# Substitutions in a minibinder against a DUF4174 protein

The target is a DUF4174 domain-containing protein from Belliella.

Target sequence: MGMLMLCFLMFEIEKQDTIVDLDQLKWKNRIVLFFPKEKEFDYDFTDSLLVEIKDRKIVYIIFNEEIESNREVNISDKYLNELTSKYKMGSRKDCWILIGLDGGVKLKEESKPDWRLILQTVDTMPMRIRETRNNL

Starting binder sequence: EEEEEFLFEIEDENEDEYFRAYEITLPDGKKKYRFVFKDKNGKEESVEISEEAFEPFASHVETLTLDDFRKAFESAKKNGKPDLKLLGL

Predicted complex (target, then binder):
Amino acid sequence: MGMLMLCFLMFEIEKQDTIVDLDQLKWKNRIVLFFPKEKEFDYDFTDSLLVEIKDRKIVYIIFNEEIESNREVNISDKYLNELTSKYKMGSRKDCWILIGLDGGVKLKEESKPDWRLILQTVDTMPMRIRETRNNL
Amino acid sequence: EEEEEFLFEIEDENEDEYFRAYEITLPDGKKKYRFVFKDKNGKEESVEISEEAFEPFASHVETLTLDDFRKAFESAKKNGKPDLKLLGL
């Protein structure tokens, strides 16, 4: 077997830890949590939006009937209840939250996610500006 | 024996000044934090602060400018913690 096949296999096996706790993401990723009012599963991302999300190191987690994310997520029912209590806070509407690299809430709205606003807000942050300046 | 992990850095466009933060994990698992600031004259200083002092500051740092970090560093040096009121937090 050639060195090329081994490199190809290592490249396809991108090692990213399964998310069981949002603290795993602190200082590494920004987070968008979305708690839909109706547990719908027809939320649809365009390819161009997914590129913008990845470039800004955003992990999204959608609490539909099944959890949807751009990462592998395996959170317990107990932790899900804690997240819902902390971030949804009893809202009966669609609700999304932007959490920064520092673990702090930066935006919270009772609506479906406003990705233009999310990307614009991230782009104003000094640490994001540093990322783009240093190609991090 | 302590273990130190880099958390984040921010600098001005010319990289003449910067702020760095490190997390220090003690043998018993407790945390403390080390701030480093380099001014435009090249003088680099550091200060250690408690987890209690760091946590109220930490959740705001992504939105802070270098000037904010300079102020936080000076208050950490003087008083052992960032002055959140001075930063408008």

Every structure and outcome here is predicted, and none rests on a binding measurement.

## E11→D + D12→T + F54→L + E62→S

Problem: How do these substitutions compare with the starting design, our initial running best?

Solution: The calculation strongly disfavors them and finds no reliable pose. In the starting binder, E11 on the first strand forms salt bridges with target R130 and R133, while E62 on the first helix pairs with target R30. Aspartate shortens the former side chain, and serine removes the latter's charge. Binder D12 and F54 only graze the target. No single substitution can be blamed.

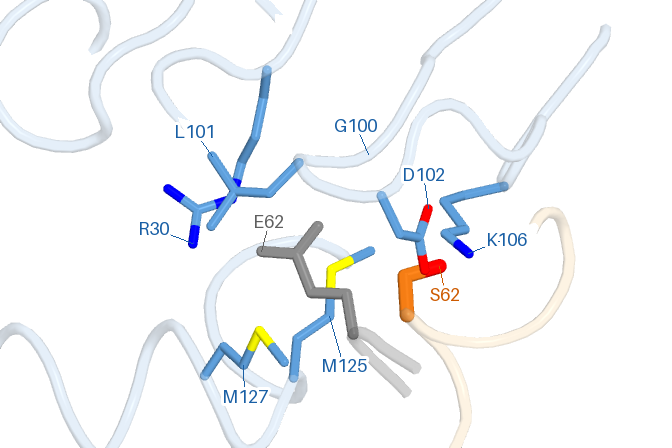
E62→S laid onto the earlier pose near target R30, L101 and M127, with the old side chain gray, the new one orange and target residues blue. These views use one predicted model apiece and draw its polar contacts as dashes; a bond that most other predictions lack is treated as absent in the text.

## E9→D + D12→I + S59→D + E62→D

Problem: What happens when three aspartates and an isoleucine enter together?

Solution: This variant is heavily disfavored, and its placement is uncertain. Binder E9 and S59 originally make backbone hydrogen bonds to target R130 and K106, respectively. Aspartate at 62 keeps the charge but may not reach target R30. Its effect cannot be separated from the others here.

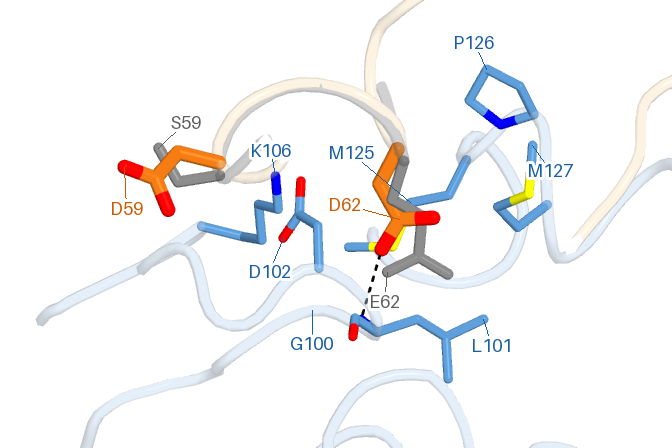
E62→D and S59→D near target L101, D102, K106 and M127.

## L7→W + H60→Y + T65→M + F69→K

Problem: How does the binder respond to substitutions spread over a strand, a loop and two helices?

Solution: The calculation disfavors them by a wide margin, leaving no dependable complex. All the original residues sit at the rim: binder L7 by target W27, H60 by D102 and K106, T65 by P126, and F69 by M127. Such light contacts do not explain the result.

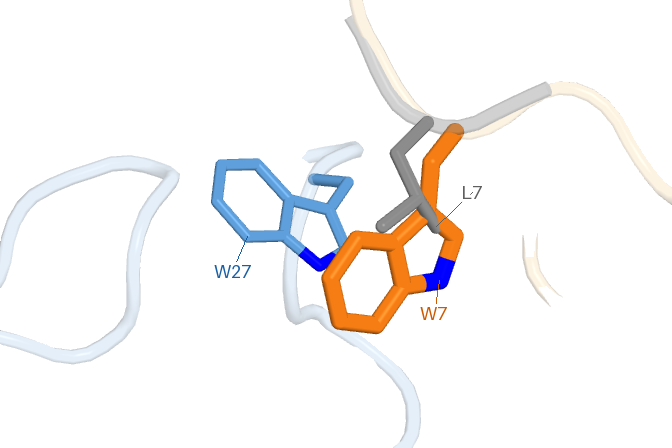
L7→W laid onto the earlier pose beside target W27.

## E13→K

Problem: What does a charge reversal do in the loop after the binder's first strand?

Solution: It is strongly disfavored. Binder E13 only brushes target R133, yet the lysine variant cannot be placed with confidence. One plausible inference is that a positive side chain is unwelcome beside this arginine.

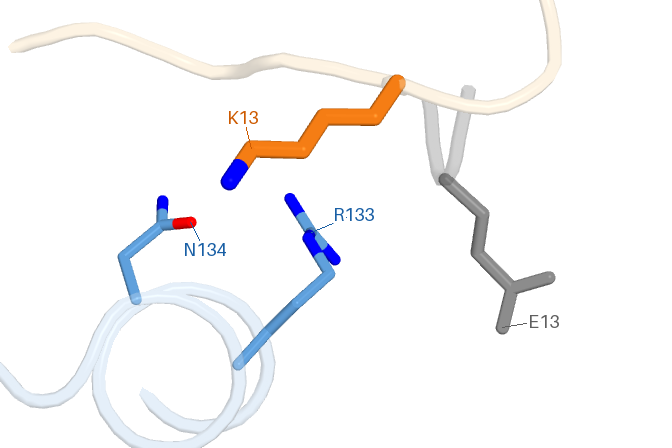
E13→K laid onto the earlier pose near target R133 and N134.

## E62→D

Problem: Taken alone, how does aspartate compare with glutamate at binder position 62?

Solution: The calculation comes down firmly against it, with no trustworthy pose. Besides its salt bridge to target R30, binder E62 rests against L101, M125 and M127 and hydrogen bonds to the L101 backbone. Aspartate has the same charge but is one methylene shorter, so reach appears to matter.

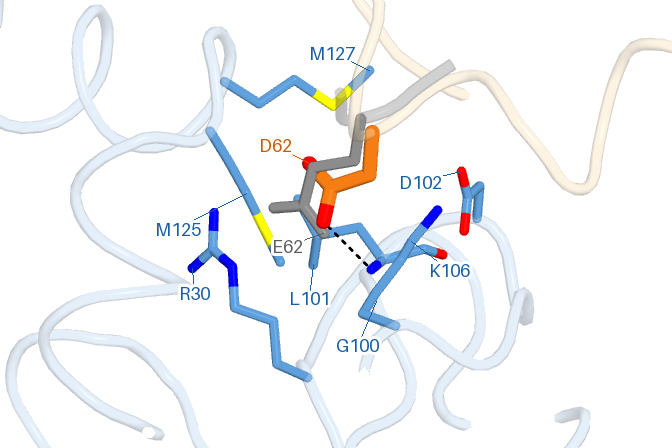
E62→D among target R30, L101, M125 and M127.

## E9→D + E11→W + E62→K + L64→I

Problem: How does a set that introduces tryptophan and lysine fare?

Solution: It is sharply disfavored, and no clear binding mode emerges. Tryptophan removes the acid with which binder E11 pairs with target R130 and R133. Lysine at 62 would put a positive charge beside target R30. Either could hurt, though neither is separated from the subtler changes at 9 and 64.

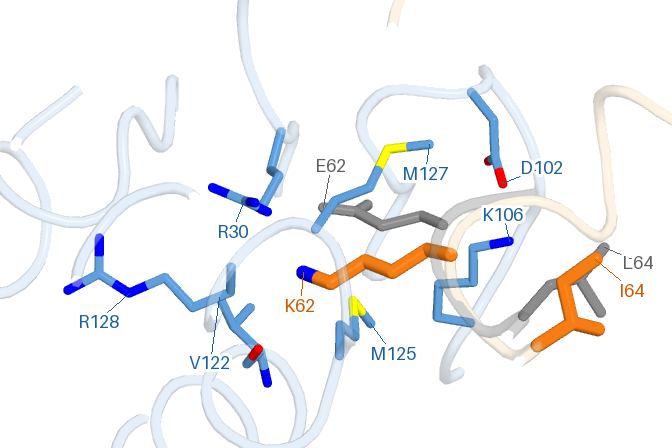
E62→K and L64→I laid onto the earlier pose near target R30, M125 and M127.

## E62→N

Problem: What comes of a small amide at binder position 62?

Solution: Asparagine is strongly disfavored by the calculation, which cannot settle on a pose. The amide can still hydrogen bond, but it is shorter than glutamate and cannot form the salt bridge with target R30. It probably lacks both the reach and the charge this site suits.

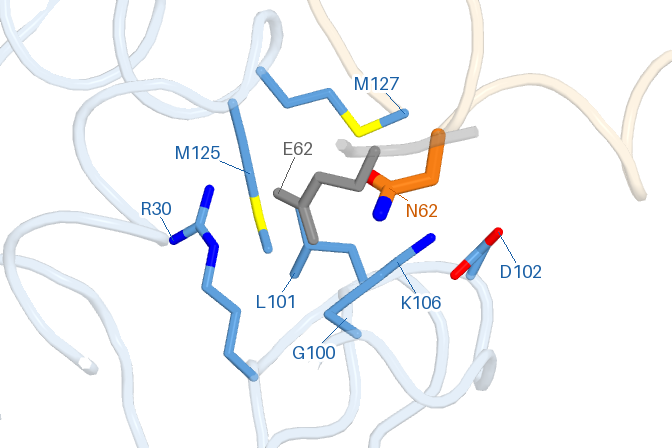
E62→N near target R30, L101, D102 and M127.

## S59→N

Problem: How does asparagine compare with serine at this position in the binder's first helix?

Solution: It is disfavored by a large margin, and the docking becomes unreliable. Binder S59 hydrogen bonds to target K106 through backbone, which in principle survives a side-chain swap. The contacts therefore give no direct explanation, although the larger residue may crowd a close approach.

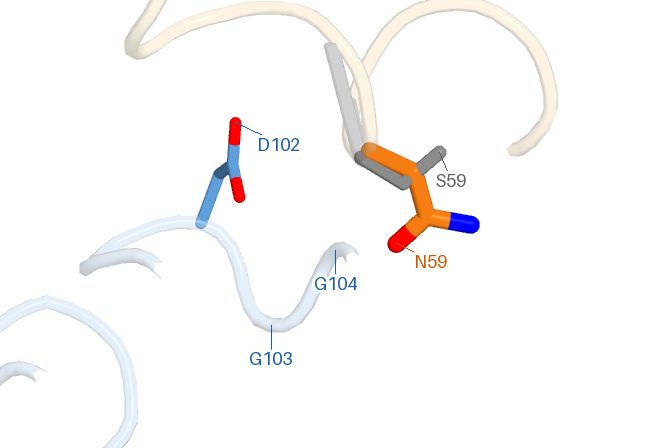
S59→N beside target D102, G103 and G104.

## E11→T

Problem: What is the effect of threonine at binder position 11?

Solution: The calculation disfavors it, plainly but less severely than the preceding variants. Again the pose is uncertain. Binder E11 pairs with target R130 and R133 and hydrogen bonds to N134. Threonine suits a strand but is neutral, so the loss suggests that these arginines prefer an acidic partner.

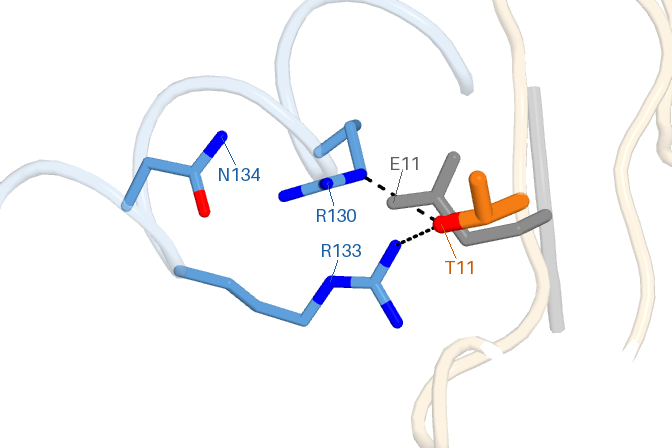
E11→T near target R130, R133 and N134.

## E9→G + H60→K + E62→R + F69→W

Problem: Where does the design stand with a glycine, two basic residues and a tryptophan?

Solution: It is heavily disfavored and has no convincing placement. Arginine at binder position 62 would face target R30 with a like charge, and lysine at 60 would lie near target K106. Glycine may also loosen the binder's strand. These possibilities remain entangled with one another and with F69→W.

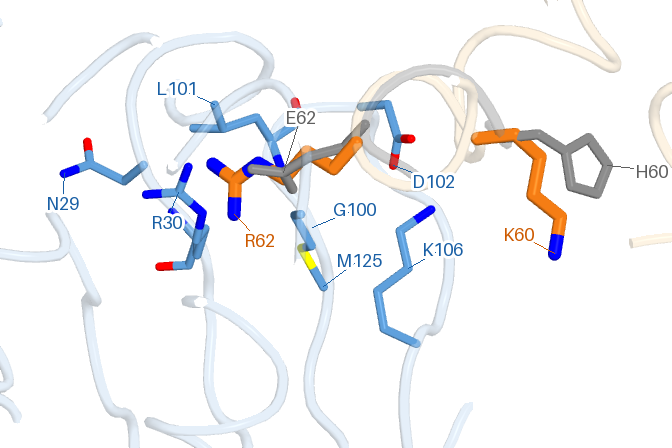
E62→R and H60→K laid onto the earlier pose near target R30, D102 and K106.

## H60→E

Problem: What does an extra acid do in the binder's first helix?

Solution: The calculation strongly disfavors it and yields no firm pose. Binder H60 makes only glancing contact with target D102 and K106. Glutamate could be repelled by the former or attracted by the latter, so the contacts leave the cause open.

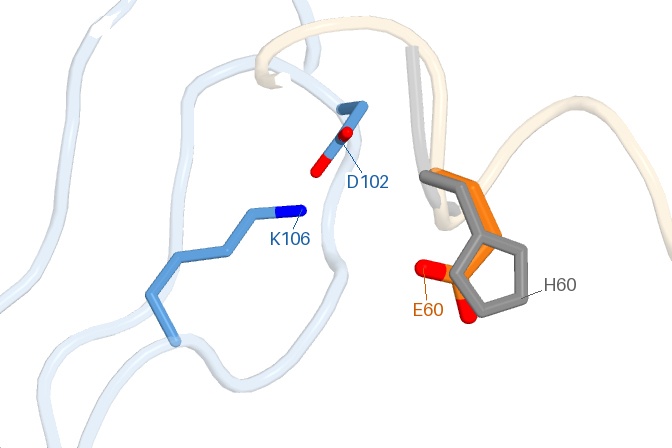
H60→E near target D102 and K106.

## F8→L + E9→Q + D12→K + T63→N

Problem: How do three substitutions in and after the first strand combine with one in the first helix?

Solution: Together they are strongly disfavored, with no credible docked structure. In the running best, binder F8 lies against target W27 and M127, and T63 against K106. Leucine offers less nonpolar surface, while the changes at 9 and 12 remove negative charge near target R130 and R133. Their individual effects are unknown.

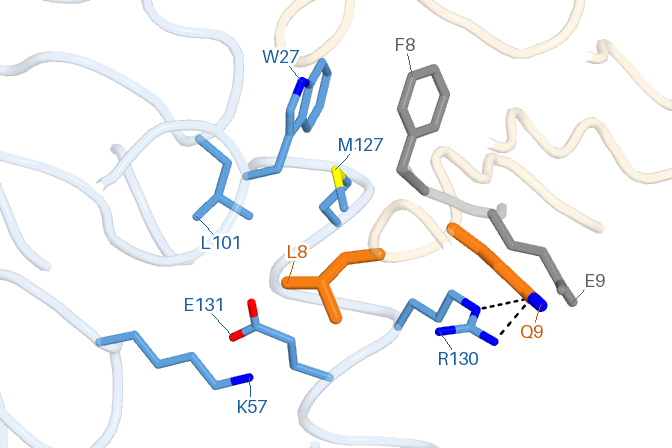
F8→L and E9→Q near target W27, M127 and R130.

## F54→A

Problem: What follows from trimming this helix phenylalanine to alanine?

Solution: The variant is greatly disfavored, and its position on the target is unresolved. Binder F54 only skims target W27, which seems too little to account for the loss. The ring may instead support the binder's own fold.

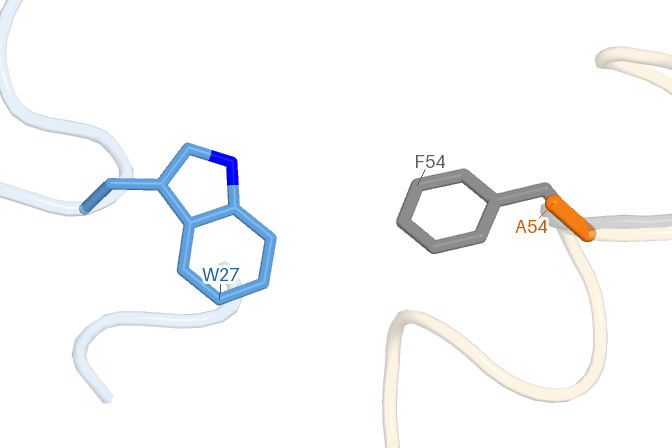
F54→A laid onto the earlier pose beside target W27.

## I10→L

Problem: How does leucine compare with its isomer in the binder's first strand?

Solution: Leucine is favored by the calculation, and this variant becomes the running best. Binder I10 packs against target P126, whereas L10 also reaches M127 and R130. Moving the branch farther from the backbone seems to improve the fit.

Elsewhere, binder D12 gains a backbone hydrogen bond to target R133, and F69 settles against M127. The gain comes despite losing binder E9's backbone bond to target R130 and E11's salt bridge with R133.

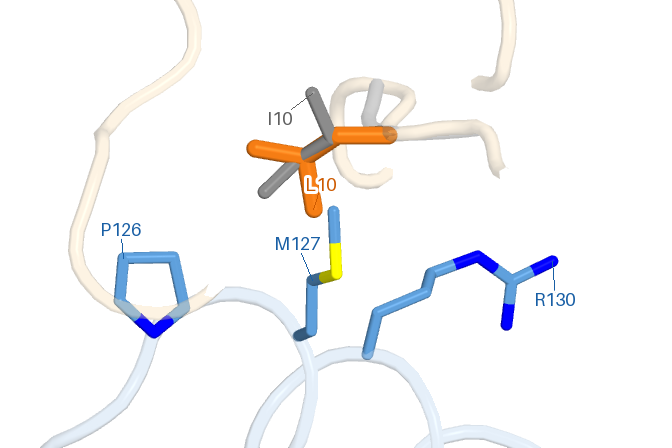
I10→L beside target P126, M127 and R130.

## E2→D + L10→Q + E11→D + D16→G

Problem: With L10 now in the running best, what do these four substitutions do?

Solution: The calculation strongly favors them, and all four carry forward. Binder Q10 gives up leucine's packing against target P126 and M127, but hydrogen bonds to the P126 backbone and still lies along R130. Binder D11 keeps the packing on target R130 and the backbone bond to R133. It trades a salt bridge with R130 for one with R133 and adds a hydrogen bond to N134. Binder positions 2 and 16 have no lasting target contact before or after.

Binder L7 now meets target W27, E9 regains its bond to R130, and E62 adds a backbone-to-backbone bond with M127. Binder F8 and V61 lose their packing on target M127, and D12 loses its bond to R133.

The new polar contacts may explain the gain, but no substitution is isolated. E11→D also appeared in the first, disfavored variant, so its companions matter.

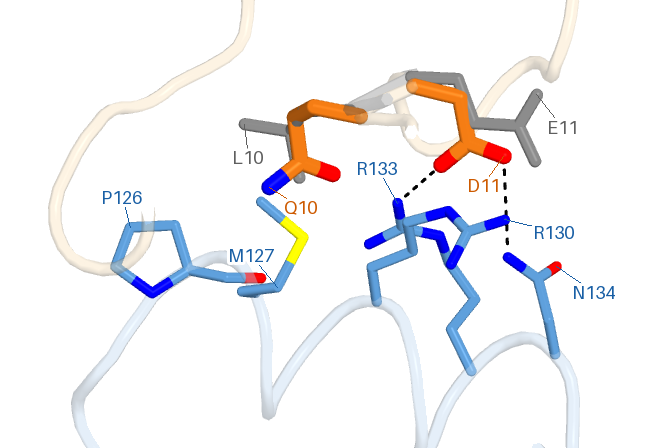
E11→D and L10→Q near target P126, R130, R133 and N134.

## E1→S

Problem: What does serine do at the binder's N-terminus?

Solution: It is favored, and joins the running best. Neither glutamate nor serine here makes steady contact with the target, so the interface does not explain the improvement.

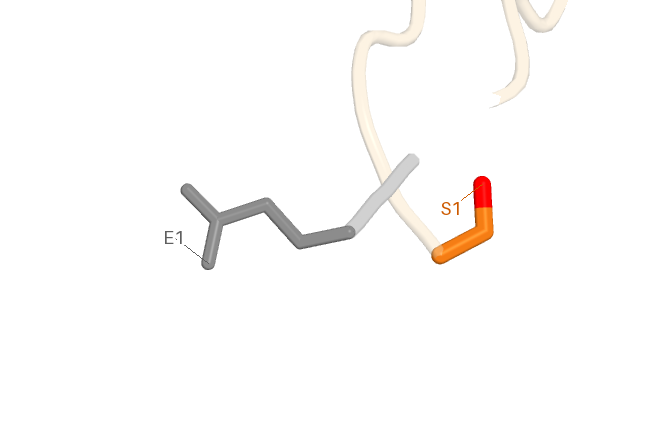
E1→S with the old binder laid onto the new pose and no target residue close enough to draw.

## E62→Q

Problem: How does glutamate's neutral counterpart fare at binder position 62?

Solution: The calculation strongly disfavors glutamine and loses confidence in the pose. Binder E62 sits near acidic target D102 and E131, so neutralizing it might seem helpful. But glutamine, despite its similar length, cannot form the salt bridge with target R30. Together with the aspartate and asparagine results, this suggests that both length and charge count.

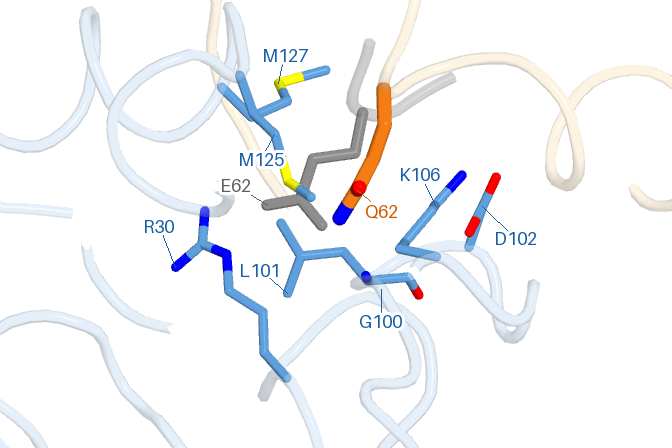
E62→Q near target R30, L101, D102 and M127.

## A58→I

Problem: What does a larger nonpolar side chain do at binder position 58?

Solution: It is strongly disfavored, and the running best stands. Binder A58 only grazes target W27 and D102, while I58 packs against W27. Binder F8 and V61 also regain contact with target M127, but D11 loses its hydrogen bond to N134. These changes do not clearly explain so large a drop, though a β-branched residue may strain the helix.

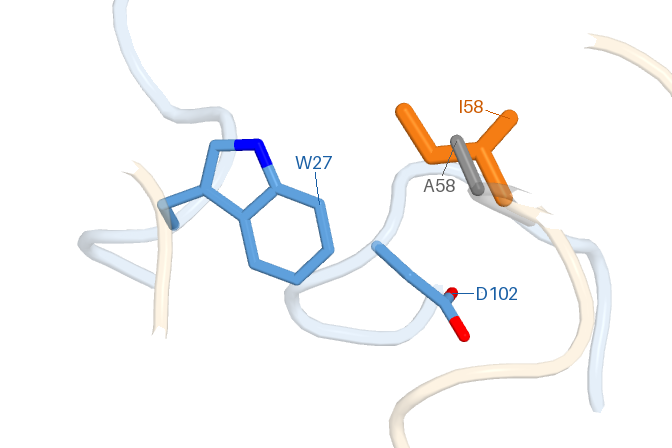
A58→I near target W27 and D102.

## The overall best design

Best binder sequence: SDEEEFLFEQDDENEGEYFRAYEITLPDGKKKYRFVFKDKNGKEESVEISEEAFEPFASHVETLTLDDFRKAFESAKKNGKPDLKLLGL

This design carries E1→S + E2→D + I10→Q + E11→D + D16→G relative to the start. The calculation strongly favors it over the starting design and models its interface confidently.

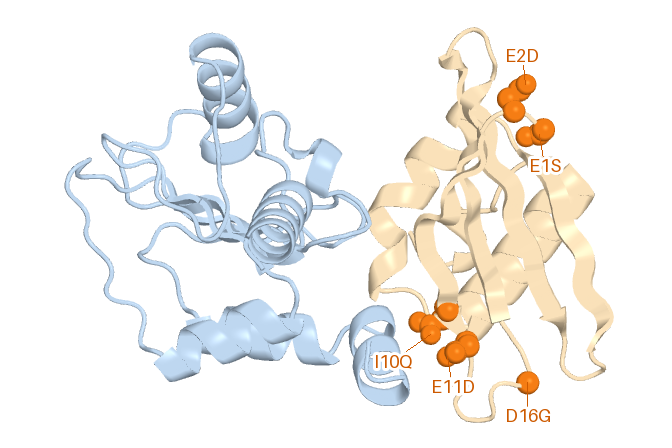
The final complex, with the target pale blue, the binder pale orange and side chains that differ from the start shown as orange spheres.

## What this target wants from a binder

The predictions favor glutamate at binder position 62, where it pairs with target R30 and fits among L101, M125 and M127. On the same helix, they support keeping S59 and T63 by target K106, and V61 against W27.

Along the first strand, they favor acidic residues facing the target's arginines. In the best model, binder E9 pairs with target R130, D11 engages R130, R133 and N134, and E13 in the following loop lies against R133. Position 10 does better with leucine than isoleucine, and the best design has a glutamine that bonds to the target P126 backbone. Binder L7 and F8 supply nonpolar cover for target W27.

The predictions argue against shortening or neutralizing binder E62, and against threonine at 11, lysine at 13, alanine at 54, isoleucine at 58, asparagine at 59 and glutamate at 60. Several of those positions have only light contact with the target, so a residue at the rim should not be assumed free to change.